Side-chain changes in a minibinder against a Bacillota N-acetyltransferase

A tryptophan at the end of a helix is the landmark of this site on an N-acetyltransferase from Bacillota. Around it lies a mix of hydrophobic and charged residues, many of them on loops. The binder was an 85-residue minibinder, and a script chose the changes, making each candidate from the running best. All structures and effects on binding were computed rather than measured, so they may be mistaken.

Target sequence: MEILKIREHRELAERAAKWFHAKWSIPVEAYQESIAACLRGDKVIPQWYVALEQDEIIGGLGVIENDFHDRPDLTPNVCAVYVEKAWRCQGIAGALLRTVCEDMRQFEIKTLYLLTDHTNFYERYGWEFLCLVQGDGETEPARMYERSTNSI

Starting binder: NDEEEELARLMQRLWKMLKKLSKTDPKAYEKAERKFRRLVRLIERIRQGGFGDDDDDFGGSEATKAELQKAMAETKKILDELESR

Predicted starting complex, target first:
Amino acid sequence: MEILKIREHRELAERAAKWFHAKWSIPVEAYQESIAACLRGDKVIPQWYVALEQDEIIGGLGVIENDFHDRPDLTPNVCAVYVEKAWRCQGIAGALLRTVCEDMRQFEIKTLYLLTDHTNFYERYGWEFLCLVQGDGETEPARMYERSTNSI
Amino acid sequence: NDEEEELARLMQRLWKMLKKLSKTDPKAYEKAERKFRRLVRLIERIRQGGFGDDDDDFGGSEATKAELQKAMAETKKILDELESR
């Protein structure tokens, strides 16, 4: 299993966009635009990452400026965390999250944020509940988690 | 599943219309784009339910069917409004 940064692997860009679209139903063009911005490299964010096994994408995530909530000061956001069902419970999500932390530290980004309704998953990977925020158009508050990139 | 695929198709149609509006009617674009952002948040919460060490941990796969149908209906309503312009 190998974790790759899309910024360094432009040959995977279209495959990644289609994969995220298939997992999240968000338009493929939205992923294509974000990945294109990643590849231009004029800003640290966005970044996109995939896990490969036997030349197949089996997991991935992104880092974007704001995952559609009312706290623009809580940035950047880890989003789209997904691992294929057949590959779960093998530490792949944790490896992806550690890769993001290491990469963001190199860009001197000291804190990452993540919206999730999970209550027993991200804590195992060093994320801590921070606060409630208002997601765009939602009636119930969303749970924001944070993680330092200076982790052990 | 069929609802997830249909929602994806509707969202792609909406995306294409947003891109057209951004060039032809910025005021309508701004309004439609806000609605699109709300749909994205709804979809993200629906999809997060399968991503841990236990893909059922996150709450209610069956709430997802009703939520998906509601998201599809809202997307169709937005598309109808934009296509009638």
């Amino acid at each position: 299993m190998e974790i790759l940064k899309i910024r360094e692997h432009r040959e995977l860009a279209e495959r990644a966009a289609k994969w995220f679209h298939a997992k999240w139903s968000i338009p493929v063009e939205a992923y294509q635009e974000s990945i294109a911005a990643c590849l231009r490299g004029d800003k640290v964010i966005p970044q996109w990452y995939v896990a490969l096994e036997q030349d197949e994408i089996i997991g991935g995530l992104g880092v974007i400026e704001n995952d559609f909530h009312d706290r623009p000061d809580l940035t950047p956001n880890v989003c789209a965390v997904y691992v294929e069902k057949a590959w779960r419970c093998q530490g792949i999500a944790g490896a992806l999250l550690r890769t993001v932390c290491e990469d963001m530290r190199q860009f001197e980004i000291k804190t990452l944020y993540l919206l999730t309704d999970h209550t027993n998953f991200y804590e195992r990977y060093g994320w801590e509940f921070l606060c409630l925020v208002q997601g765009d158009g939602e009636t119930e508050p969303a749970r924001m988690y944070e993680r330092s990139t200076n982790s052990i | 599943n069929d609802e997830e695929e249909e929602l994806a198709r509707l969202m792609q149609r909406l995306w294409k219309m947003l891109k057209k509006l951004s060039k032809t009617d910025p005021k309508a674009y701004e309004k439609a784009e806000r609605k699109f952002r709300r749909l994205v948040r709804l979809i993200e919460r629906i999809r997060q339910g399968g991503f841990g060490d236990d893909d059922d941990d996150f709450g209610g796969s069956e709430a997802t069917k009703a939520e998906l149908q509601k998201a599809m209906a809202e997307t169709k309503k937005i598309l109808d409004e934009l296509e009638s312009r």

In the starting model, M11 and W15 on binder helix 1 and F36 on helix 2 gathered around target P27. Further along helix 2, V40 lay against target I26 and F68, while binder R37, R41 and R45 formed salt bridges with target aspartate and glutamate residues. The binder loop that follows reached target W24 and H118.

The first candidate modified that loop through F51L, D53N and F58V, and its predicted affinity held steady. Binder F58 had rested on target H118, whereas the valine also reached V81, F121 and Y122. Position 51 lost its faint contacts, position 53 stayed unengaged, and binder R45 gained a hydrogen bond to the backbone of target P141. The added contacts brought no net benefit, so the starting design remained the running best.

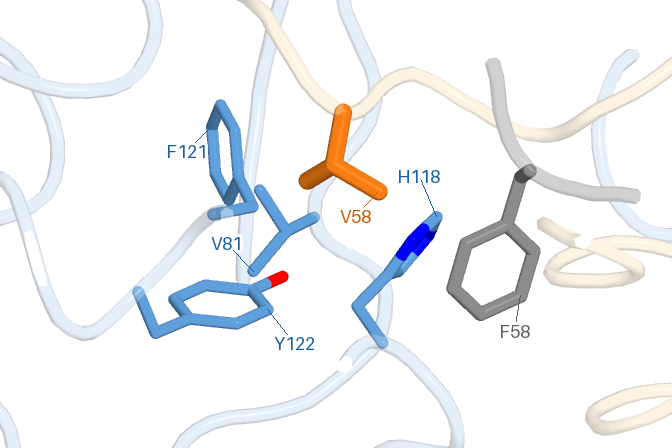
F58V is shown near target V81, H118, F121 and Y122, with the old binder laid onto the new pose, the old side chain gray, the new one orange and target residues blue. Throughout, dashed lines are the polar contacts of just the one model drawn; some don't hold up in repeat predictions, and the text doesn't count them.

Applied to the running best, R47K favored binding in the prediction and was carried forward. In the loop just after helix 2, the arginine had leaned on target W24 and hydrogen-bonded to S25. The lysine kept the W24 contact but bonded to the backbone of target K23, and binder R45 again picked up target P141. A lysine can lay its carbon chain along an aromatic ring while its tip reaches a carbonyl, which may suit this spot better than arginine's broad head.

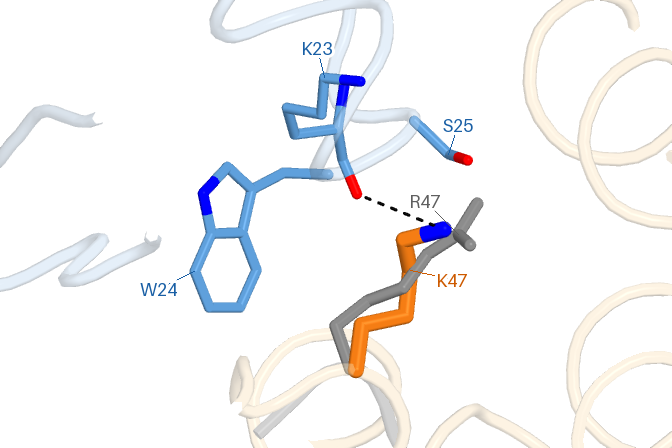
R47K is shown beside target K23, W24 and S25.

Against the target, the D57Q variant was predicted to perform on par with the running best. The loop aspartate had no lasting contact, while the glutamine hydrogen-bonded through its backbone to target H118, and binder D56 reached target R88 and C89. Pinning down a flexible loop may cost as much as such contacts return. The change was not kept.

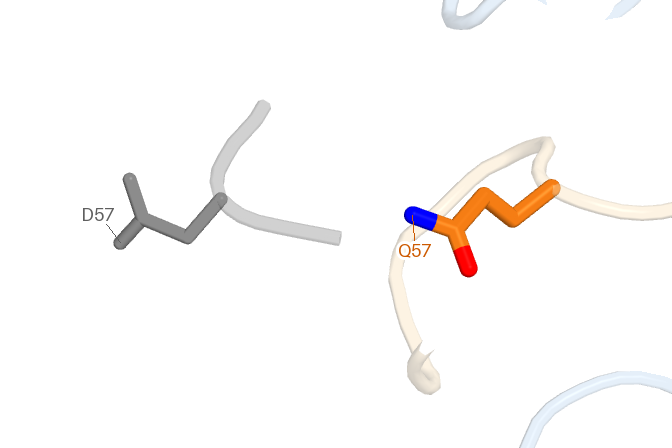
D57Q is shown with the old binder laid onto the new pose and no target residue near enough to draw.

With R38K, V40M and R41L on helix 2, the binder's computed affinity fell. Position 38 lost its hydrogen bond to the backbone of target G137, and L41 kept target F68 but could not replace the arginine's salt bridge to E138. M40 touched the same residues as the valine. Binder R37 and R45 also lost their bridges to target D136 and E138, respectively. Weaker charge pairing is a plausible cause, though no one change can be blamed, and the set was dropped.

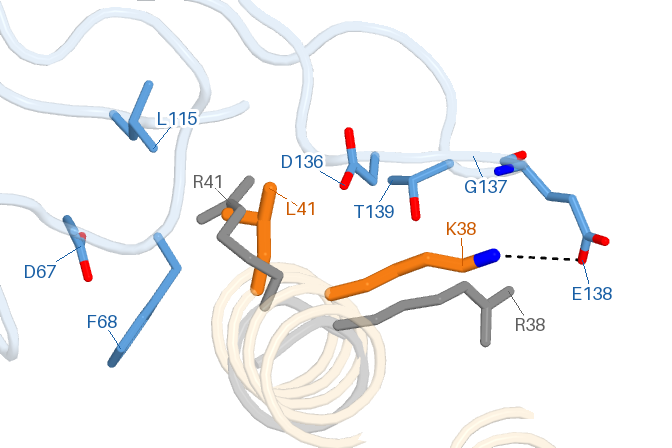
R41L and R38K are shown with target F68, D136, G137 and E138.

Made on its own, F36S was predicted to disfavor binding. The phenylalanine on helix 2 had covered target P27, whereas the serine made no stable contact, and binder W15 slipped away from target E33. Aromatic rings sit well against proline, and a small polar side chain probably left that surface poorly covered. F36 stayed.

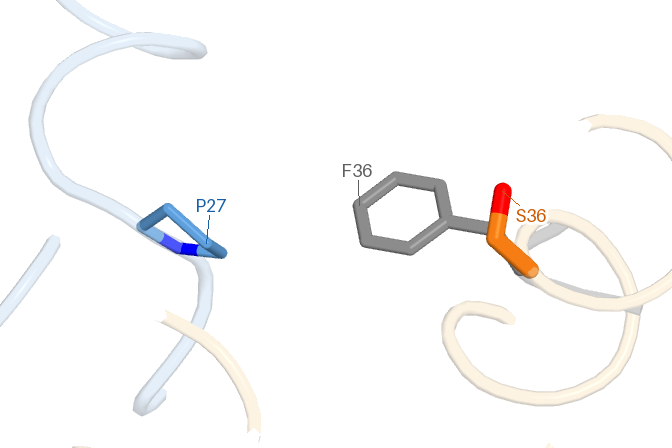
F36S is shown next to target P27.

The candidate carrying R41S, E44T and Q48I performed far worse than the running best in the model and was discarded. Binder S41 managed a hydrogen bond to target E138 but gave up the salt bridge and the F68 contact. T44 removed a negative charge near target D67, and I48 lost a hydrogen bond to the backbone of target D117. Both now touched target W24, but that evidently did not make up for the losses, which included the bond from binder R45 to target P141.

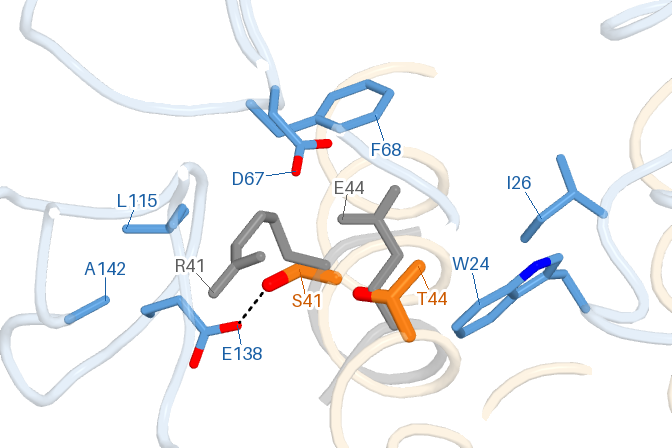
R41S and E44T are shown among target W24, D67, F68 and E138.

When the binder was modified through R41N, K47R and D54T, its predicted affinity dropped steeply. N41 hydrogen-bonded to the backbones of target F68 and D136 but had no charge to pair with E138. R47 went back from target K23 to S25, and T54 in the loop made a backbone hydrogen bond to target R124. Undoing the earlier lysine gain probably added to the cost of the missing salt bridge. None of these was kept.

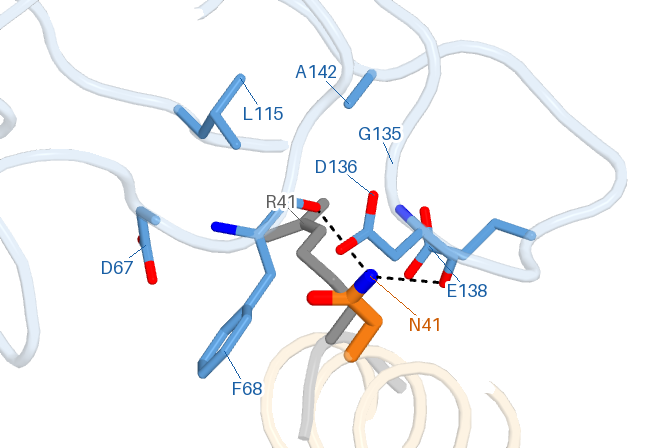
R41N is shown with target F68, D136 and E138.

Applied together, M11I, R45E and F51Y strongly disfavored modelled binding and were dropped. Binder R45 had bridged target D117 and E138, so the glutamate put a negative charge beside those same acids. I11 kept target P27 and added S25, while Y51 only grazed target H118, where the phenylalanine had also lain against V81 and F121. Charge repulsion is the likeliest explanation, although it was not tested alone.

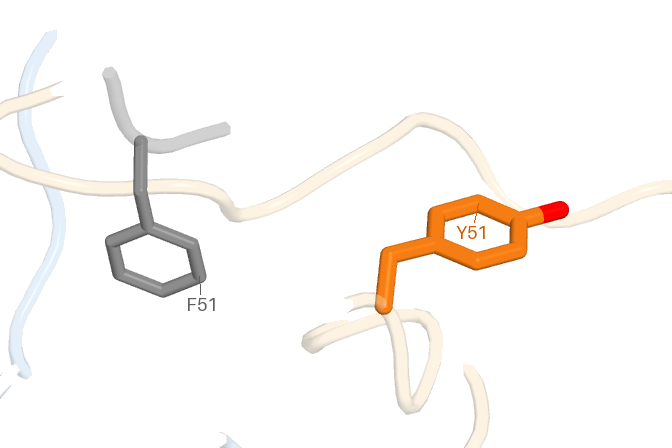
F51Y is shown with the old binder laid onto the new pose and no target residue within drawing range.

The F51G variant came out level with the running best in predicted binding and was not adopted. Removing the ring reduced its contacts with target V81, H118 and F121 to a brush with H118, while binder D57 gained a salt bridge to target R88. The ring may have contributed little, or the loop may have compensated by rearranging.

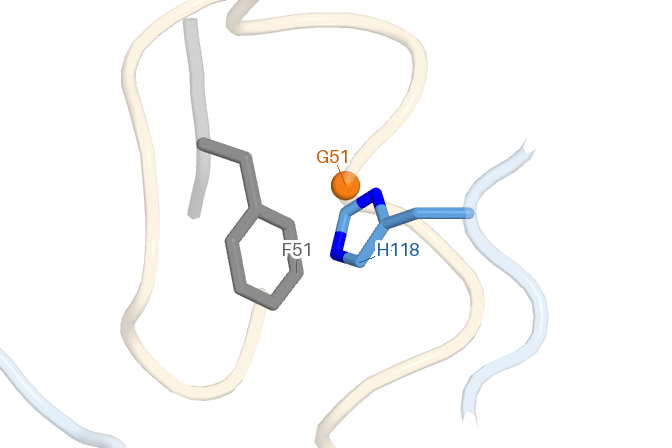
F51G is shown near target H118, with the old binder laid onto the new pose.

Helix 2 was then modified through F36M, R37K and R41I, and computed affinity fell sharply. M36 still covered target P27, and K37 and I41 still touched target F68, but their salt bridges to D136 and E138 were gone. Binder W15 also lost target E33. Since most of the packing survived, the missing charge pairs are the main suspects. The set was discarded.

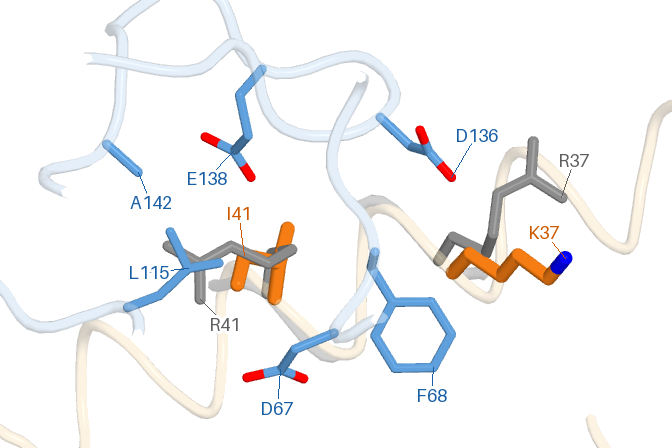
R41I and R37K are shown with target F68, D136 and E138.

Applied to the running best, K19V, G50P and E67L favored predicted binding, and all three were carried forward. In the loop, G50 had only skimmed target V83 and R88, whereas P50 settled against target V81 and made a backbone hydrogen bond to R88. Binder I43 also gained contact with target W24. V19 on helix 1 gave up a salt bridge to target E33, and binder position 67 on helix 3 stayed clear of the target before and after. Proline may have helped by stiffening the loop, but the credit belongs to the set.

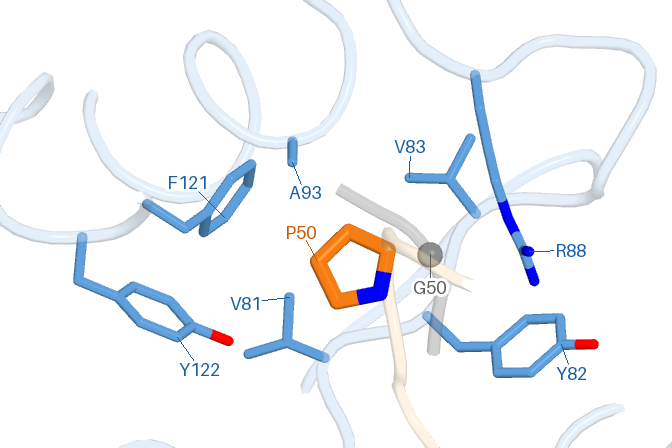
G50P is shown among target V81, V83 and R88.

The variant with V40I, E44H and F51G performed far worse than the running best in the model and was dropped. H44 replaced a like-charge encounter with a hydrogen bond to target D67 and also touched W24. I40 kept target I26 and F68, while G51 largely let go of target H118 and F121. Binder R37, R38 and I43 each lost a contact, with target D136, G137 and W24 respectively, suggesting that helix 2 sat less snugly.

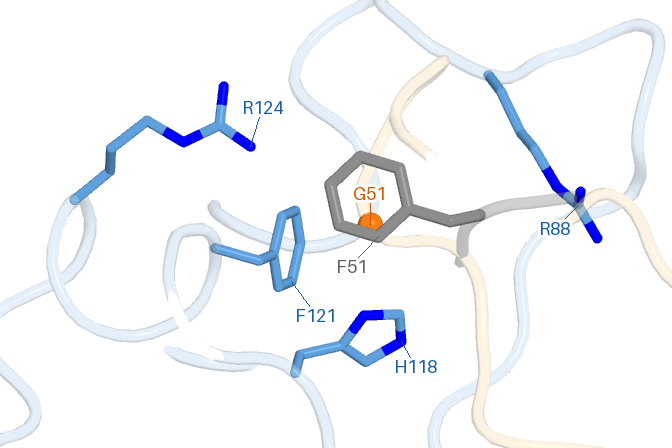
F51G is shown near target H118 and F121.

With V40I as the only change, expected affinity fell steeply, so the valine stayed. It had touched both target I26 and F68, whereas the isoleucine kept only F68. Binder I43 lost target W24, and binder A8 gained target S25. These modest shifts do not fully explain so large a drop, but the extra carbon may crowd a tight spot. The same change could account for much of the previous candidate's loss.

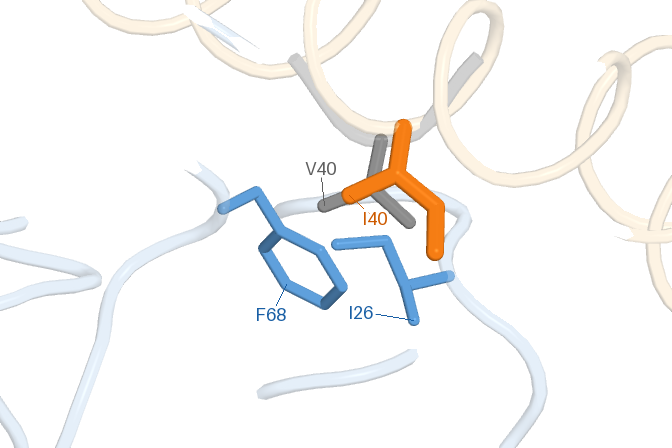
V40I is shown beside target I26 and F68.

Together, W15Y, R41N and R45S strongly disfavored predicted binding and were not kept. Binder W15 had spanned target P27, E29, A30 and E33, and the two arginines had supplied the salt bridges to target D117 and E138. This candidate could not be placed reliably on the target, so its new contacts are unknown. Weakening two separate patches at once may have left too little to hold it.

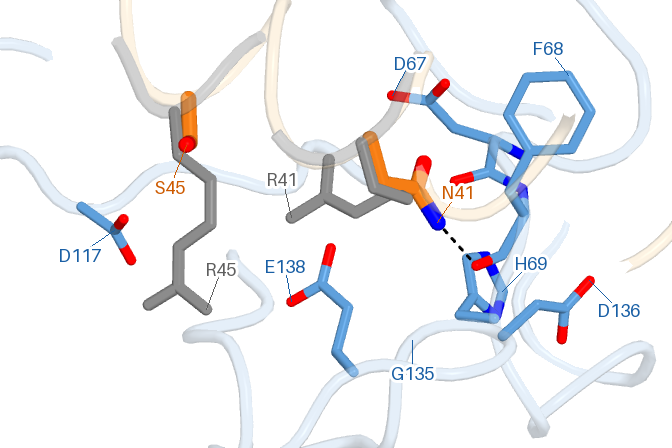
R41N and R45S are shown with target F68, D117 and E138.

Against the target, the loop variant with G49P, P50S and G52V was predicted to perform on par with the running best. Position 49 moved its backbone hydrogen bond from target R88 to H118 and now lay against W24 and Y82. S50 lost the earlier proline's hold on target V81 and R88, and V52 made only glancing contacts. Binder Q48 gained a bond to target T116, while binder R38, I43 and K47 each lost a contact. The trade appeared to be even, and it was not adopted.

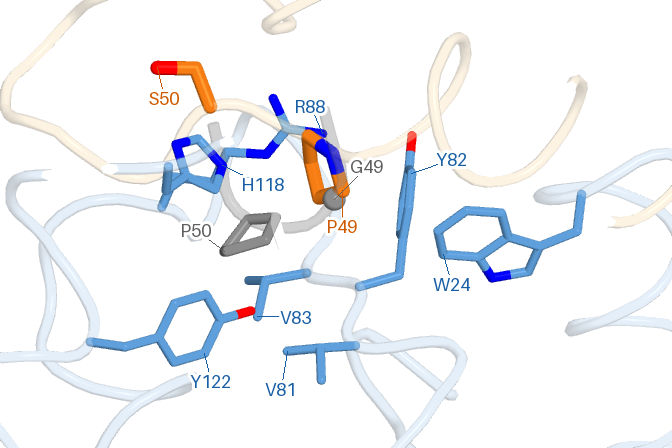
G49P and P50S are shown among target W24, V81, Y82, R88 and H118.

When the binder was modified through R38Q, its computed affinity held steady. The glutamine on helix 2 preserved the hydrogen bond to the backbone of target G137 and lost only the contact with E138. This arginine had formed no salt bridge, which may be why its charge was dispensable. The change was not kept.

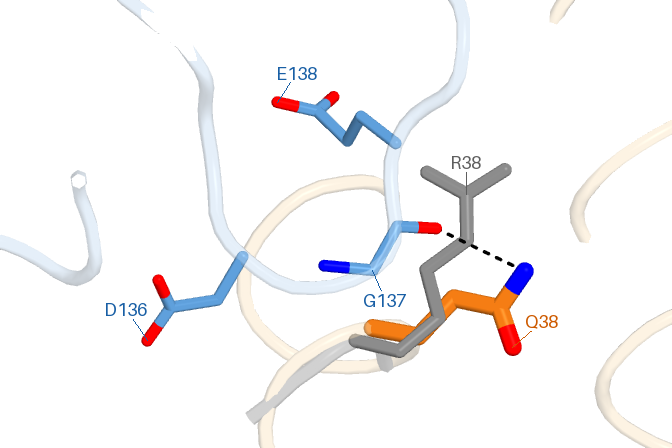
R38Q is shown with target D136, G137 and E138.

The best design overall carried K19V, R47K, G50P and E67L. It was predicted to bind far better than the starting binder, with a confidently modelled interface.

Final binder: NDEEEELARLMQRLWKMLVKLSKTDPKAYEKAERKFRRLVRLIERIKQGPFGDDDDDFGGSEATKALLQKAMAETKKILDELESR

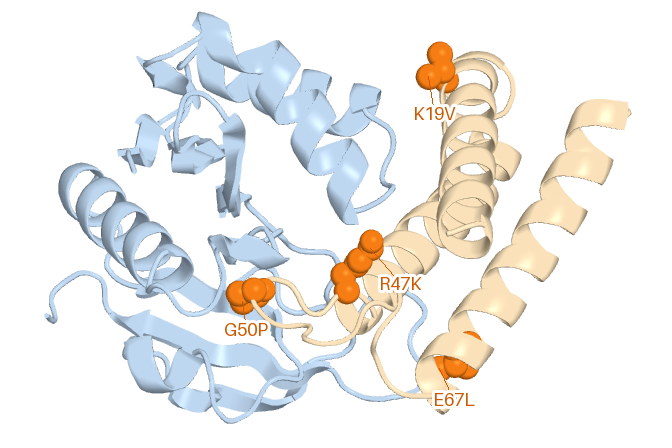
The final complex is shown with the target pale blue, the binder pale orange and the side chains that differ from the start as orange spheres.

Against this target, the predictions favor arginines at binder positions 37, 41 and 45, facing the acidic patch of target D117, D136 and E138. Every candidate that replaced one fared worse, though always alongside other changes. They also favor a large nonpolar side chain such as phenylalanine at 36 over target P27, and a compact valine at 40 against target I26 and F68. Binder W15 covered a broad patch but was never tested alone. Lysine is preferred to arginine at 47 beside target W24, and proline at 50 near target V81 may help, while position 38 and much of the loop appear tolerant. The things to avoid are a small polar residue at 36, extra bulk at 40 and, by inference, an uncharged residue at 41 or an acid at 45.